Mutating an antibody Fv against a bacterial GIY-YIG domain-containing protein

Target sequence: MWYVYVLISEMDGRRYIGCSGDLQRRMREHEDGMVASTRARRPLKLIHTEQFGSRIDAMKREKFFKTGKGREFLKLSGF

Starting Fv, VH and VL: VH: EVQLQQSGAELVRPGALVKLSCKASGFILSRYVTHWVKQRPEQGLEWIGWILPGRGEIIYDPRFRGKASITADTSSNTAYLQLSSLTSEDAAVYYCATEVILNGEFFIYWGQGTTLTVSA VL: DIQMTQSPSSLFASLGGKVTITCKASQDLDDELAWFQHKPGKGPRLLIHYASELAPGIPSRFSGSGSGRDYSFSISNLEPEDIATYYCLQGFGKWTFGGGTKLEIK

Backbone model:
């Protein structure tokens, strides 16, 4: 089971979008400062997740969320 | 603009202690992670450790524990690397680098390097 | 600890040509991988972060790709200014560098 997830940084108010096969492990890694892209942006809040049966489908969704249209979708959805 | 300005070249004796500096301009150093990196000729880059001053977090590579001490001074916007009990193995170029996020963009800024020479 | 295997250790190429450098990690990096250029007497310069995203001001003839454990970096339309040593870097927990690739242009 693969997940696309969206975090919001309390430090800068901006999103981080990622993909993981083990969501709980990945959230702990973000909290513990193990991820370079987010360790200075803590605290982080998980605001959205989507599940996928394949890594390829999750990666396609992650890529979409990183586009201008994907950001607009997240904004309109309240994320 | 964003810069990391490192202190000038050092020539020191074996057994001495040296403190290298890395002054940040254009961003608040304490908000971001600053790394120290060692480069000897033909040996590539060696990571020493990092500091995130605003969270009080410091991590070292085990190979540098007891050798290196990383600190920061928020008031001067400067990170420091102290090297103790110097030997010829410590002769290298030392870089600082900061992981910075500005306007949502992630970037790594590097200092120009400080050459450390250890005379016999 | 994560090991990074960078290949090749050196390259010779022609002006206007293309080169490709690879990095293999001992575990999944989840795209937390950067590429940078290092010239003698200067600080390193970030080219690519998050596996494929160009740093601000970097020409599009530089590119990165890959995922999981396997990553690639390419320079097309080689110019004399591209003579340098190139490194990959993973930033999970701590920094781990690849062994470097020295690029020479004939």
């Amino acid at each position: 089971m693969w997940y696309v997830y969206v975090l919001i940084s309390e430090m800068d108010g901006r999103r981080y979008i990622g993909c993981s096969g083990d969501l709980q492990r990945r959230m702990r890694e973000h909290e513990d400062g193990m991820v370079a892209s987010t360790r200075a942006r803590r605290p982080l809040k998980l605001i959205h997740t989507e599940q996928f049966g394949s890594r390829i489908d999750a990666m396609k969704r992650e890529k979409f969320f990183k586009t201008g249209k994907g950001r607009e979708f997240l904004k309109l959805s309240g994320f | 603009e964003v810069q990391l300005q490192q202190s000038g070249a050092e020539l020191v004796r074996p057994g001495a202690l040296v403190k290298l500096s890395c002054k940040a301009s254009g961003f608040i150093l304490s908000r971001y992670v600053t790394h120290w990196v060692k480069q000897r000729p033909e040996q590539g880059l060696e990571w020493i450790g990092w500091i995130l001053p605003g969270r009080g977090e410091i991590i070292y590579d085990p190979r540098f524990r007891g050798k290196a001490s990383i600190t920061a001074d928020t008031s001067s916007n400067t990170a420091y690397l102290q090297l103790s009990s110097l030997t010829s193995e410590d002769a290298a170029v030392y870089y600082c680098a900061t992981e910075v996020i500005l306007n949502g963009e992630f970037f790594i800024y590097w200092g120009q390097g400080t050459t450390l020479t250890v005379s016999a | 600890d994560i090991q990074m295997t960078q290949s090749p250790s050196s390259l010779f190429a022609s002006l206007g040509g293309k080169v490709t450098i690879t990095c293999k990690a001992s575990q999944d990096l989840d795209d937390e991988l950067a590429w940078f250029q290092h010239k003698p007497g200067k600080g390193p310069r970030l080219l690519i972060h998050y596996a494929s995203e160009l740093a601000p001001g970097i020409p599009s003839r530089f590119s990165g790709s890959g995922s999981g454990r396997d990553y690639s970096f390419s320079i097309s339309n080689l110019e004399p200014e591209d003579i340098a040593t190139y490194y990959c870097l993973q930033g999970f927990g701590k920094w781990t560098f690849g062994g470097g690739t020295k690029l020479e242009i004939k």

The site spans helical residues of the target (including R25, R26, E29, R39 to R41, R55, M59, E62 and K66), strand residues (including Y16 and S20) and loops (including M11, G33 to S37 and R42). Antibody residues are labelled VH or VL, and numbering runs sequentially along each chain, not by an antibody scheme. Each variant is built on the baseline, the best design so far, and compared with it. Nothing here is measured: the structures are predictions, and every statement about binding is inferred from them.

1. Problem: VL Y50, in CDR-L2, hydrogen-bonds to target E62. What does Y50V do?

Solution: Affinity is expected to stay about the same, and the baseline stands. Valine is short, has no hydroxyl and makes no lasting contact with the target. The lost hydrogen bond seems to contribute little, perhaps because water can satisfy E62 equally well.

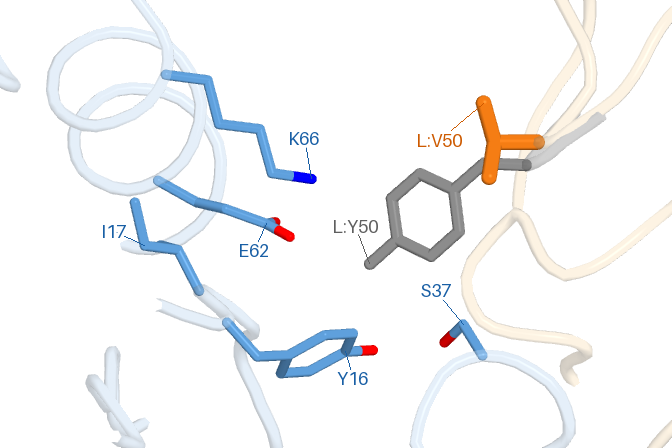
VL Y50V near target Y16, E62 and K66, with the old side chain gray, the new one orange and target residues blue. Here and below, any dashes link polar atoms that lie close in one sampled model; the discussion ignores those that don't recur across predictions.

2. Problem: VL F92, in CDR-L3, rests against target E29 and M34. How does F92R fare?

Solution: This mutation is expected to reduce affinity and is dropped. The arginine forms a salt bridge with target E29, but it gives up the ring's packing and brings positive charge close to target R25 and R26. Those costs probably outweigh the new ion pair.

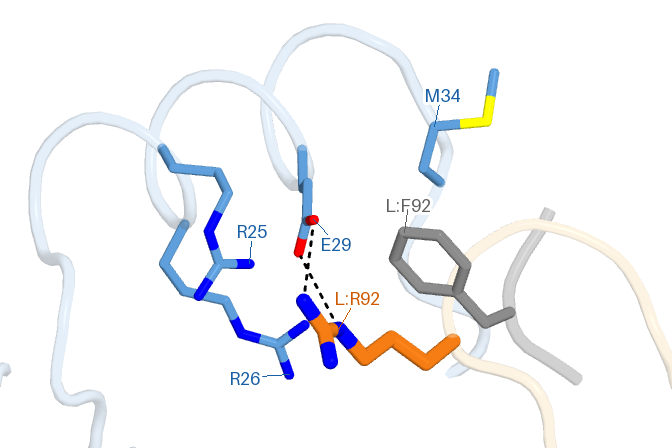
VL F92R with target R25, R26, E29 and M34.

3. Problem: VH L52, in CDR-H2, only grazes target R39, A40 and R42, while VL Y50 bonds to target E62 and VL F92 lies against target E29 and M34. What follows from combining VH L52Y, VL Y50F and VL F92D?

Solution: The combination is expected to reduce affinity, so none of it is kept. The variant cannot be placed reliably on the target, leaving no new contacts to read. An aspartate facing target E29 or a bulkier ring in CDR-H2 could be responsible, but their effects cannot be separated.

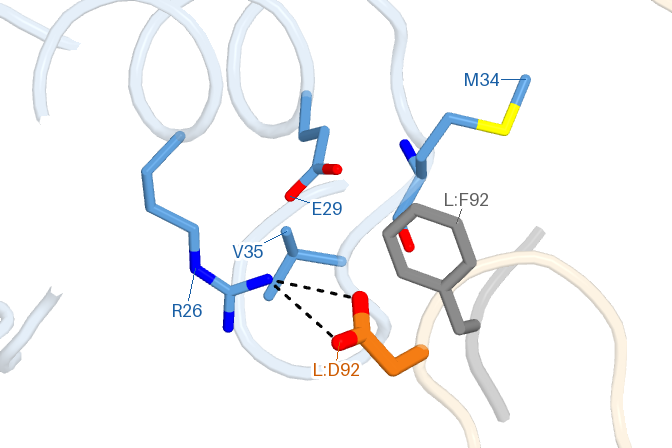
VL F92D with target R26, E29, M34 and V35.

4. Problem: VH R55 lies against the like-charged target R42, and VH F106, in CDR-H3, covers target A36 and S37. The backbone of VL G93, in CDR-L3, hydrogen-bonds to the target's M34 backbone and to R39. What happens with VH R55G, VH F106V and VL G93E together?

Solution: These mutations are expected to reduce affinity sharply and are discarded. No dependable binding arrangement emerges. Shrinking two packing side chains while replacing a glycine at a close backbone approach may disturb several parts of the interface, and no single mutation can be blamed.

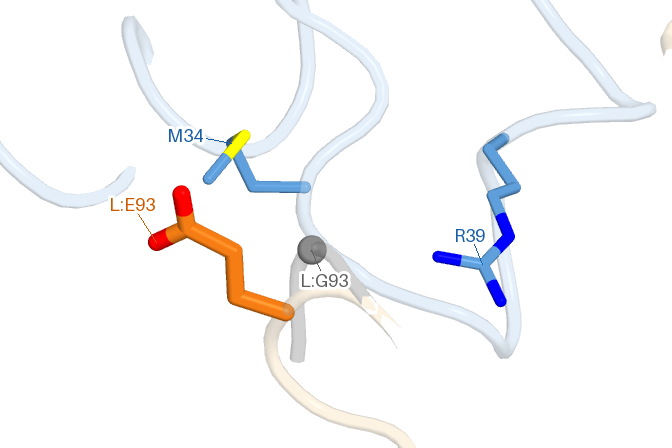
VL G93E, laid onto the baseline's pose, with target M34 and R39.

5. Problem: VH R31, in CDR-H1, brushes target M11 and A40, and VH G54, in CDR-H2, has no persistent target contact. What is the effect of R31K with G54R?

Solution: The pair is expected to enhance affinity, and this variant becomes the baseline. VH K31 just skims target A40, whereas VH R54 reaches target M11 and hydrogen-bonds to the backbone of A40 and R42. Arginine is a long hydrogen-bond donor, well suited to backbone carbonyls even on a positive surface. The contacts point toward R54, though neither mutation is tested alone.

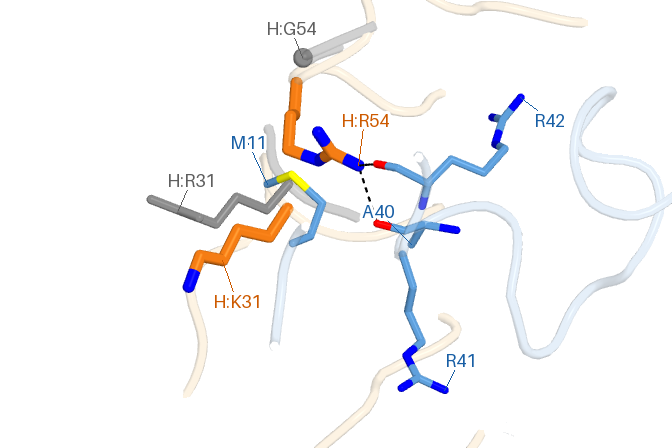
VH G54R and R31K with target M11, A40, R41 and R42.

6. Problem: VL F92 still sits against target E29 and M34. What comes of adding a hydroxyl with F92Y?

Solution: Tyrosine here is expected to reduce affinity, and phenylalanine stays. The ring keeps its packing partners, the hydroxyl bonds to target E29, and elsewhere VH E99 gains contact with target A36. These contacts do not explain the loss. Like F92R, the variant shows that a new polar bond to E29 need not help.

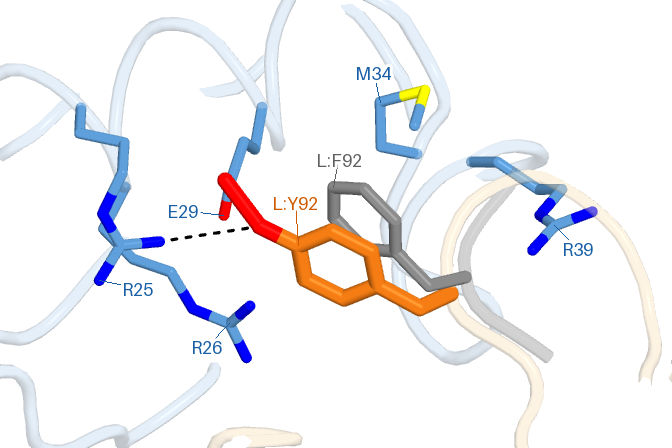
VL F92Y with target R25, R26, E29, M34 and R39.

7. Problem: VH V33, in CDR-H1, touches target R39, and VH R54 contacts target M11 and the backbone of A40 and R42. How do V33E and R54M perform together?

Solution: They are expected to reduce affinity greatly, and the baseline is retained. The position of the Fv on the target becomes uncertain. Methionine cannot donate arginine's side-chain hydrogen bonds, and glutamate may crowd VH E99, which already pairs with target R39. Either could contribute.

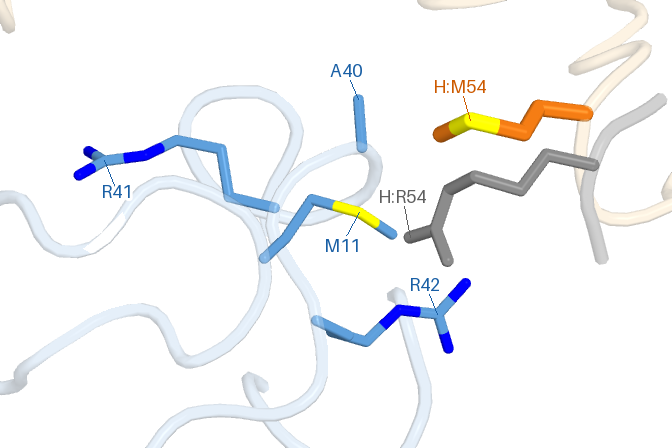
VH R54M with target M11, A40, R41 and R42.

8. Problem: VL G93 binds target M34 and R39 through its backbone. What does G93W change?

Solution: The tryptophan is expected to reduce affinity and is not carried forward. The backbone hydrogen bonds survive, and the indole adds packing against target G33 and M34, so the contacts alone give no reason for the decline. The loop may prefer a conformation that glycine adopts more easily, which would also fit the variant containing G93E.

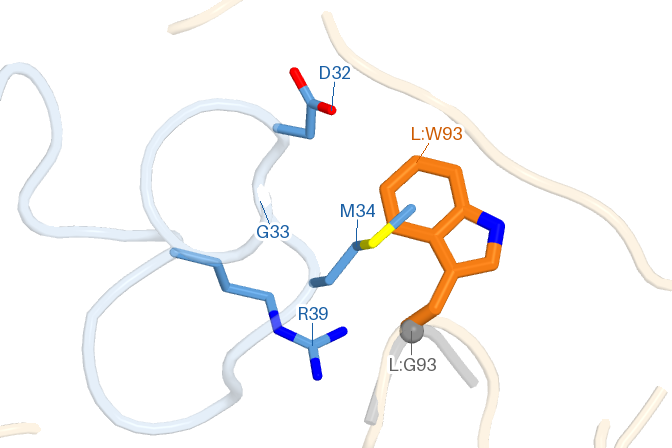
VL G93W with target D32, G33, M34 and R39.

9. Problem: VH E57, in CDR-H2, forms a salt bridge with target R42. What is the result of E57L?

Solution: This single mutation is expected to reduce affinity severely, so glutamate remains. The prediction no longer settles on a trustworthy complex. Leucine cannot pair with arginine, which suggests that the salt bridge is an anchor. The glutamate may also offset the positive charge of nearby VH R54 and VH R55.

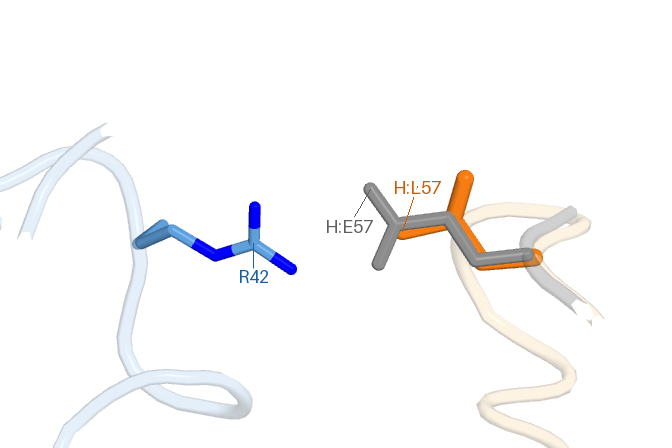
VH E57L, superimposed on the baseline's pose, with target R42.

10. Problem: VH R55, in CDR-H2, lies against target R42, with their positive charges close together. How does reversing the charge with R55D turn out?

Solution: The reversal is expected to reduce affinity by a wide margin and is rejected. The short aspartate hardly reaches target R42 and forms no salt bridge, while VH L52 loses its contact with target A40. Arginines can stack despite their charge, so the long side chain probably supplies useful packing and supports the loop. The variant containing R55G is consistent with this.

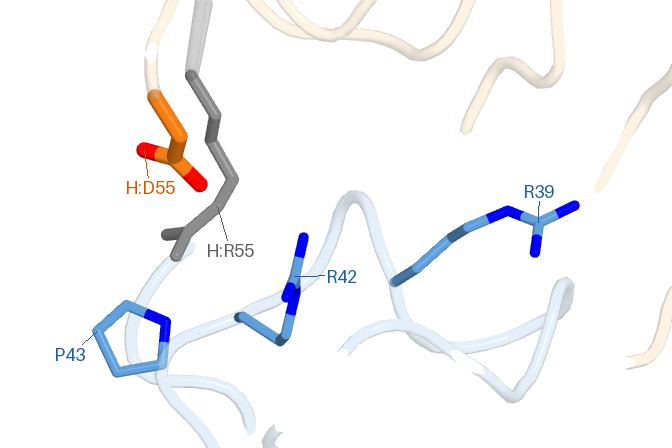
VH R55D with target R39, R42 and P43.

11. Problem: In this baseline VL D30, in CDR-L1, makes salt bridges with target R25 and R26 while sitting near the like-charged E29. VL F92 contacts target E29 and M34. What do D30R and F92R do together?

Solution: Both are set aside, as the pair is expected to reduce affinity. VL R92 again pairs with target E29 but lies near R26, and VL R30 exchanges the aspartate's salt bridges for a position near target R25. This patch probably disfavors added positive charge, although F92R is unfavorable by itself and the share of D30R is unknown.

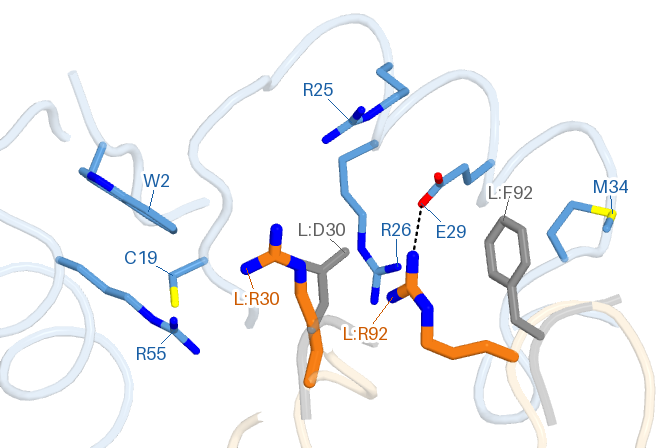
VL D30R and F92R with target R25, R26, E29 and M34.

12. Problem: VH L52 now rests on target A40, and VH R54 touches target M11 and bonds to the backbone of A40 and R42. What about L52I with R54Q?

Solution: This variant is expected to reduce affinity substantially, and the baseline holds. VH I52 contacts target R39 instead of A40, while VH Q54 loses the backbone bonds and only brushes target M11. Both variants that replace R54 fare poorly, which suggests that its reach and donor groups matter, but each also carries a second mutation.

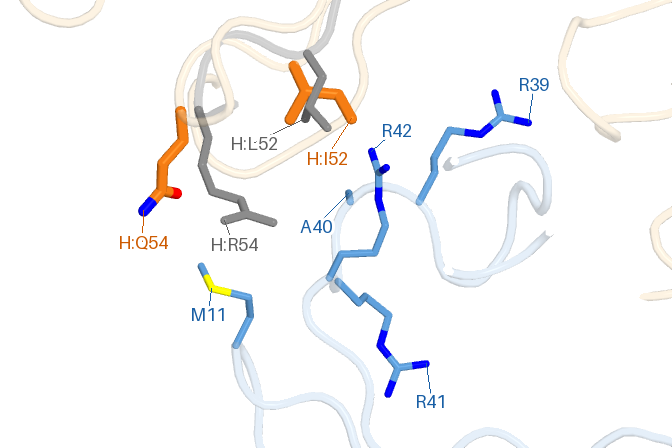
VH L52I and R54Q with target M11, R39, A40, R41 and R42.

13. Problem: VL D30 pairs with target R25 and R26, close to target E29. What does the extra methylene of D30E do?

Solution: Glutamate is expected to enhance affinity, giving a new baseline. It keeps the salt bridges, lies against target S20 and R26, and hydrogen-bonds to S20 and the backbone of G21. Elsewhere, VL Y50 settles against target E62 and framework residue VL S67 against target M59. The longer side chain probably reaches new partners while preserving the useful charge. That apparently outweighs its continued closeness to target E29 and a new approach of VL D31 to the like-charged target E62.

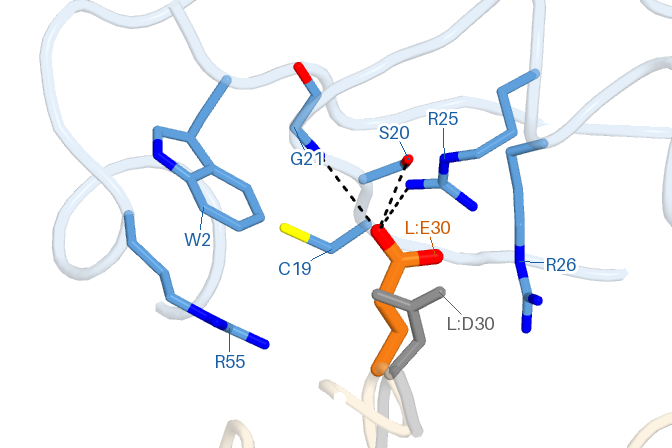
VL D30E with target S20, G21, R25 and R26.

14. Problem: VH V33 lies against target R39. In CDR-L3, VL G91 bonds to that arginine through its backbone and VL W95 touches it lightly. How does the set VH V33A, VL G91L and VL W95Y compare?

Solution: Together they are expected to enhance affinity, and all three enter the baseline. The new side chains do little directly: VH A33 grazes target R39, VL L91 grazes target M34, A36 and R39 without the former backbone bond, and VL Y95 has no stable target contact. Their neighbors change, however. VH H35 gains a hydrogen bond to target R39, VH L52 shifts from target A40 to R39, and VL E32 replaces VL E30 in packing against target R26. VH R54 loses its bond to the target's R42 backbone. A better fit around R39 is a plausible reason, with no single mutation earning the credit.

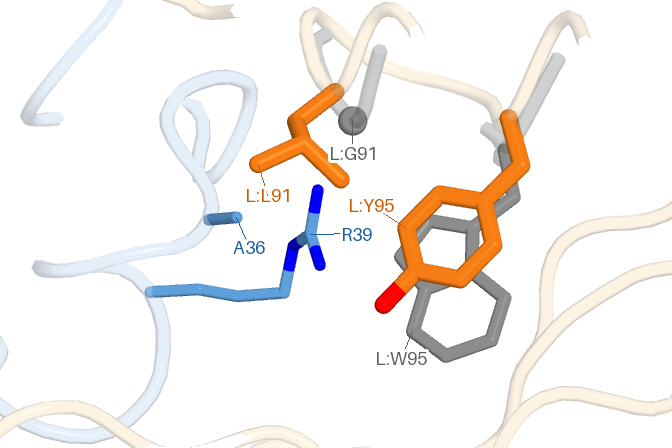
VL G91L and W95Y with target A36 and R39.

15. Problem: In CDR-L2, VL E53 forms a salt bridge with target K66, and VL L54 has no regular contact with the target. What follows from E53D with L54R?

Solution: Affinity is expected to remain essentially level, so neither mutation is adopted. VL D53 preserves the salt bridge, and VL R54 does not engage the target. Either acid seems able to serve target K66.

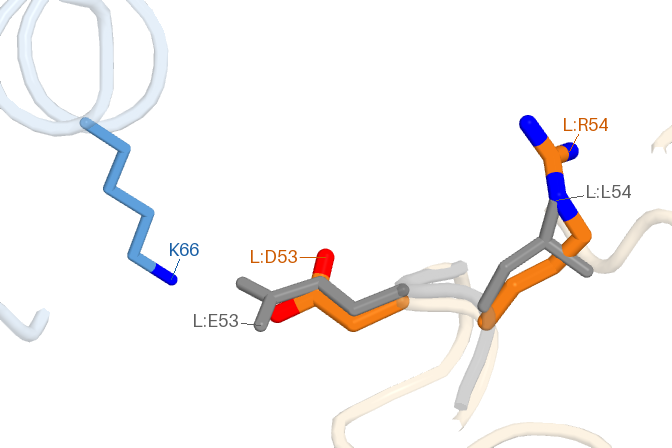
VL E53D and L54R with target K66.

16. Problem: VL L54 makes no sustained contact with the target. What does L54R do alone?

Solution: No appreciable change in affinity is expected, and the baseline stays. The arginine also finds no partner on the target, probably because this position lies outside the interface.

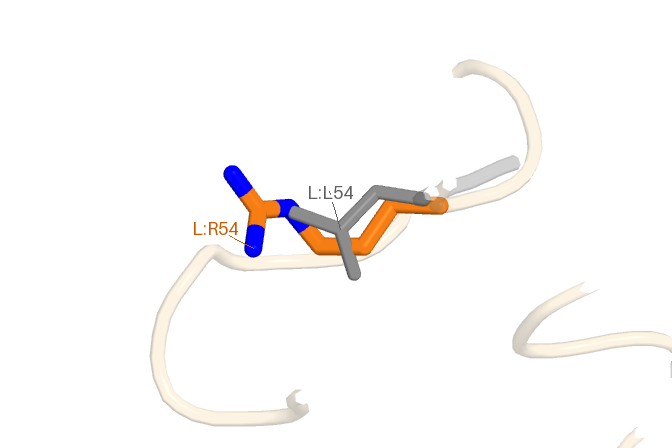
VL L54R, with no target residue close enough to be drawn.

The best design overall is variant 14, which carries VH R31K, V33A and G54R with VL D30E, G91L and W95Y. It is expected to enhance affinity greatly over the starting Fv, and its interface is predicted with confidence.

Final Fv: VH: EVQLQQSGAELVRPGALVKLSCKASGFILSKYATHWVKQRPEQGLEWIGWILPRRGEIIYDPRFRGKASITADTSSNTAYLQLSSLTSEDAAVYYCATEVILNGEFFIYWGQGTTLTVSA VL: DIQMTQSPSSLFASLGGKVTITCKASQDLEDELAWFQHKPGKGPRLLIHYASELAPGIPSRFSGSGSGRDYSFSISNLEPEDIATYYCLQLFGKYTFGGGTKLEIK

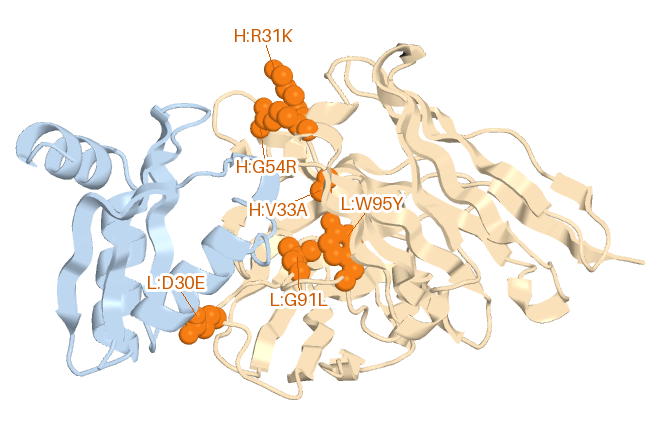
The whole final complex, with the target pale blue, the Fv pale orange and side chains that differ from the start as orange spheres.

The predictions favor a binder that meets this target's basic residues with well-placed acids: VH E57 for target R42, VH E99 for R39, VL E30 for R25 and R26, and VL E32 for R26. Glutamate is preferred to aspartate at VL 30, whereas either appears adequate at VL 53, opposite target K66. In the final model, VL D28 also pairs with target R55.

Target R39 is central, held by VH H35, W50, L52 and E99 and the backbone of VL G93, with VH I101 and F106 covering neighboring target R41, A36 and S37. Several of these binder positions are never varied, so their roles rest on the modelled contacts alone. Charge matching is only part of the pattern: the predictions favor arginine at VH 55 against target R42 and, less directly, at VH 54 for bonding to the target backbone. They also favor phenylalanine at VL 92, against target M34, and glycine at VL 93. VL 50 tolerates valine, and VL 54 tolerates arginine.

The changes to avoid, on these predictions, are removing the acid at VH 57, shortening VH R54 or R55, adding positive charge near target R25 and R26, and putting polar groups at VL 92 or bulk at VL 93 merely to gain a contact.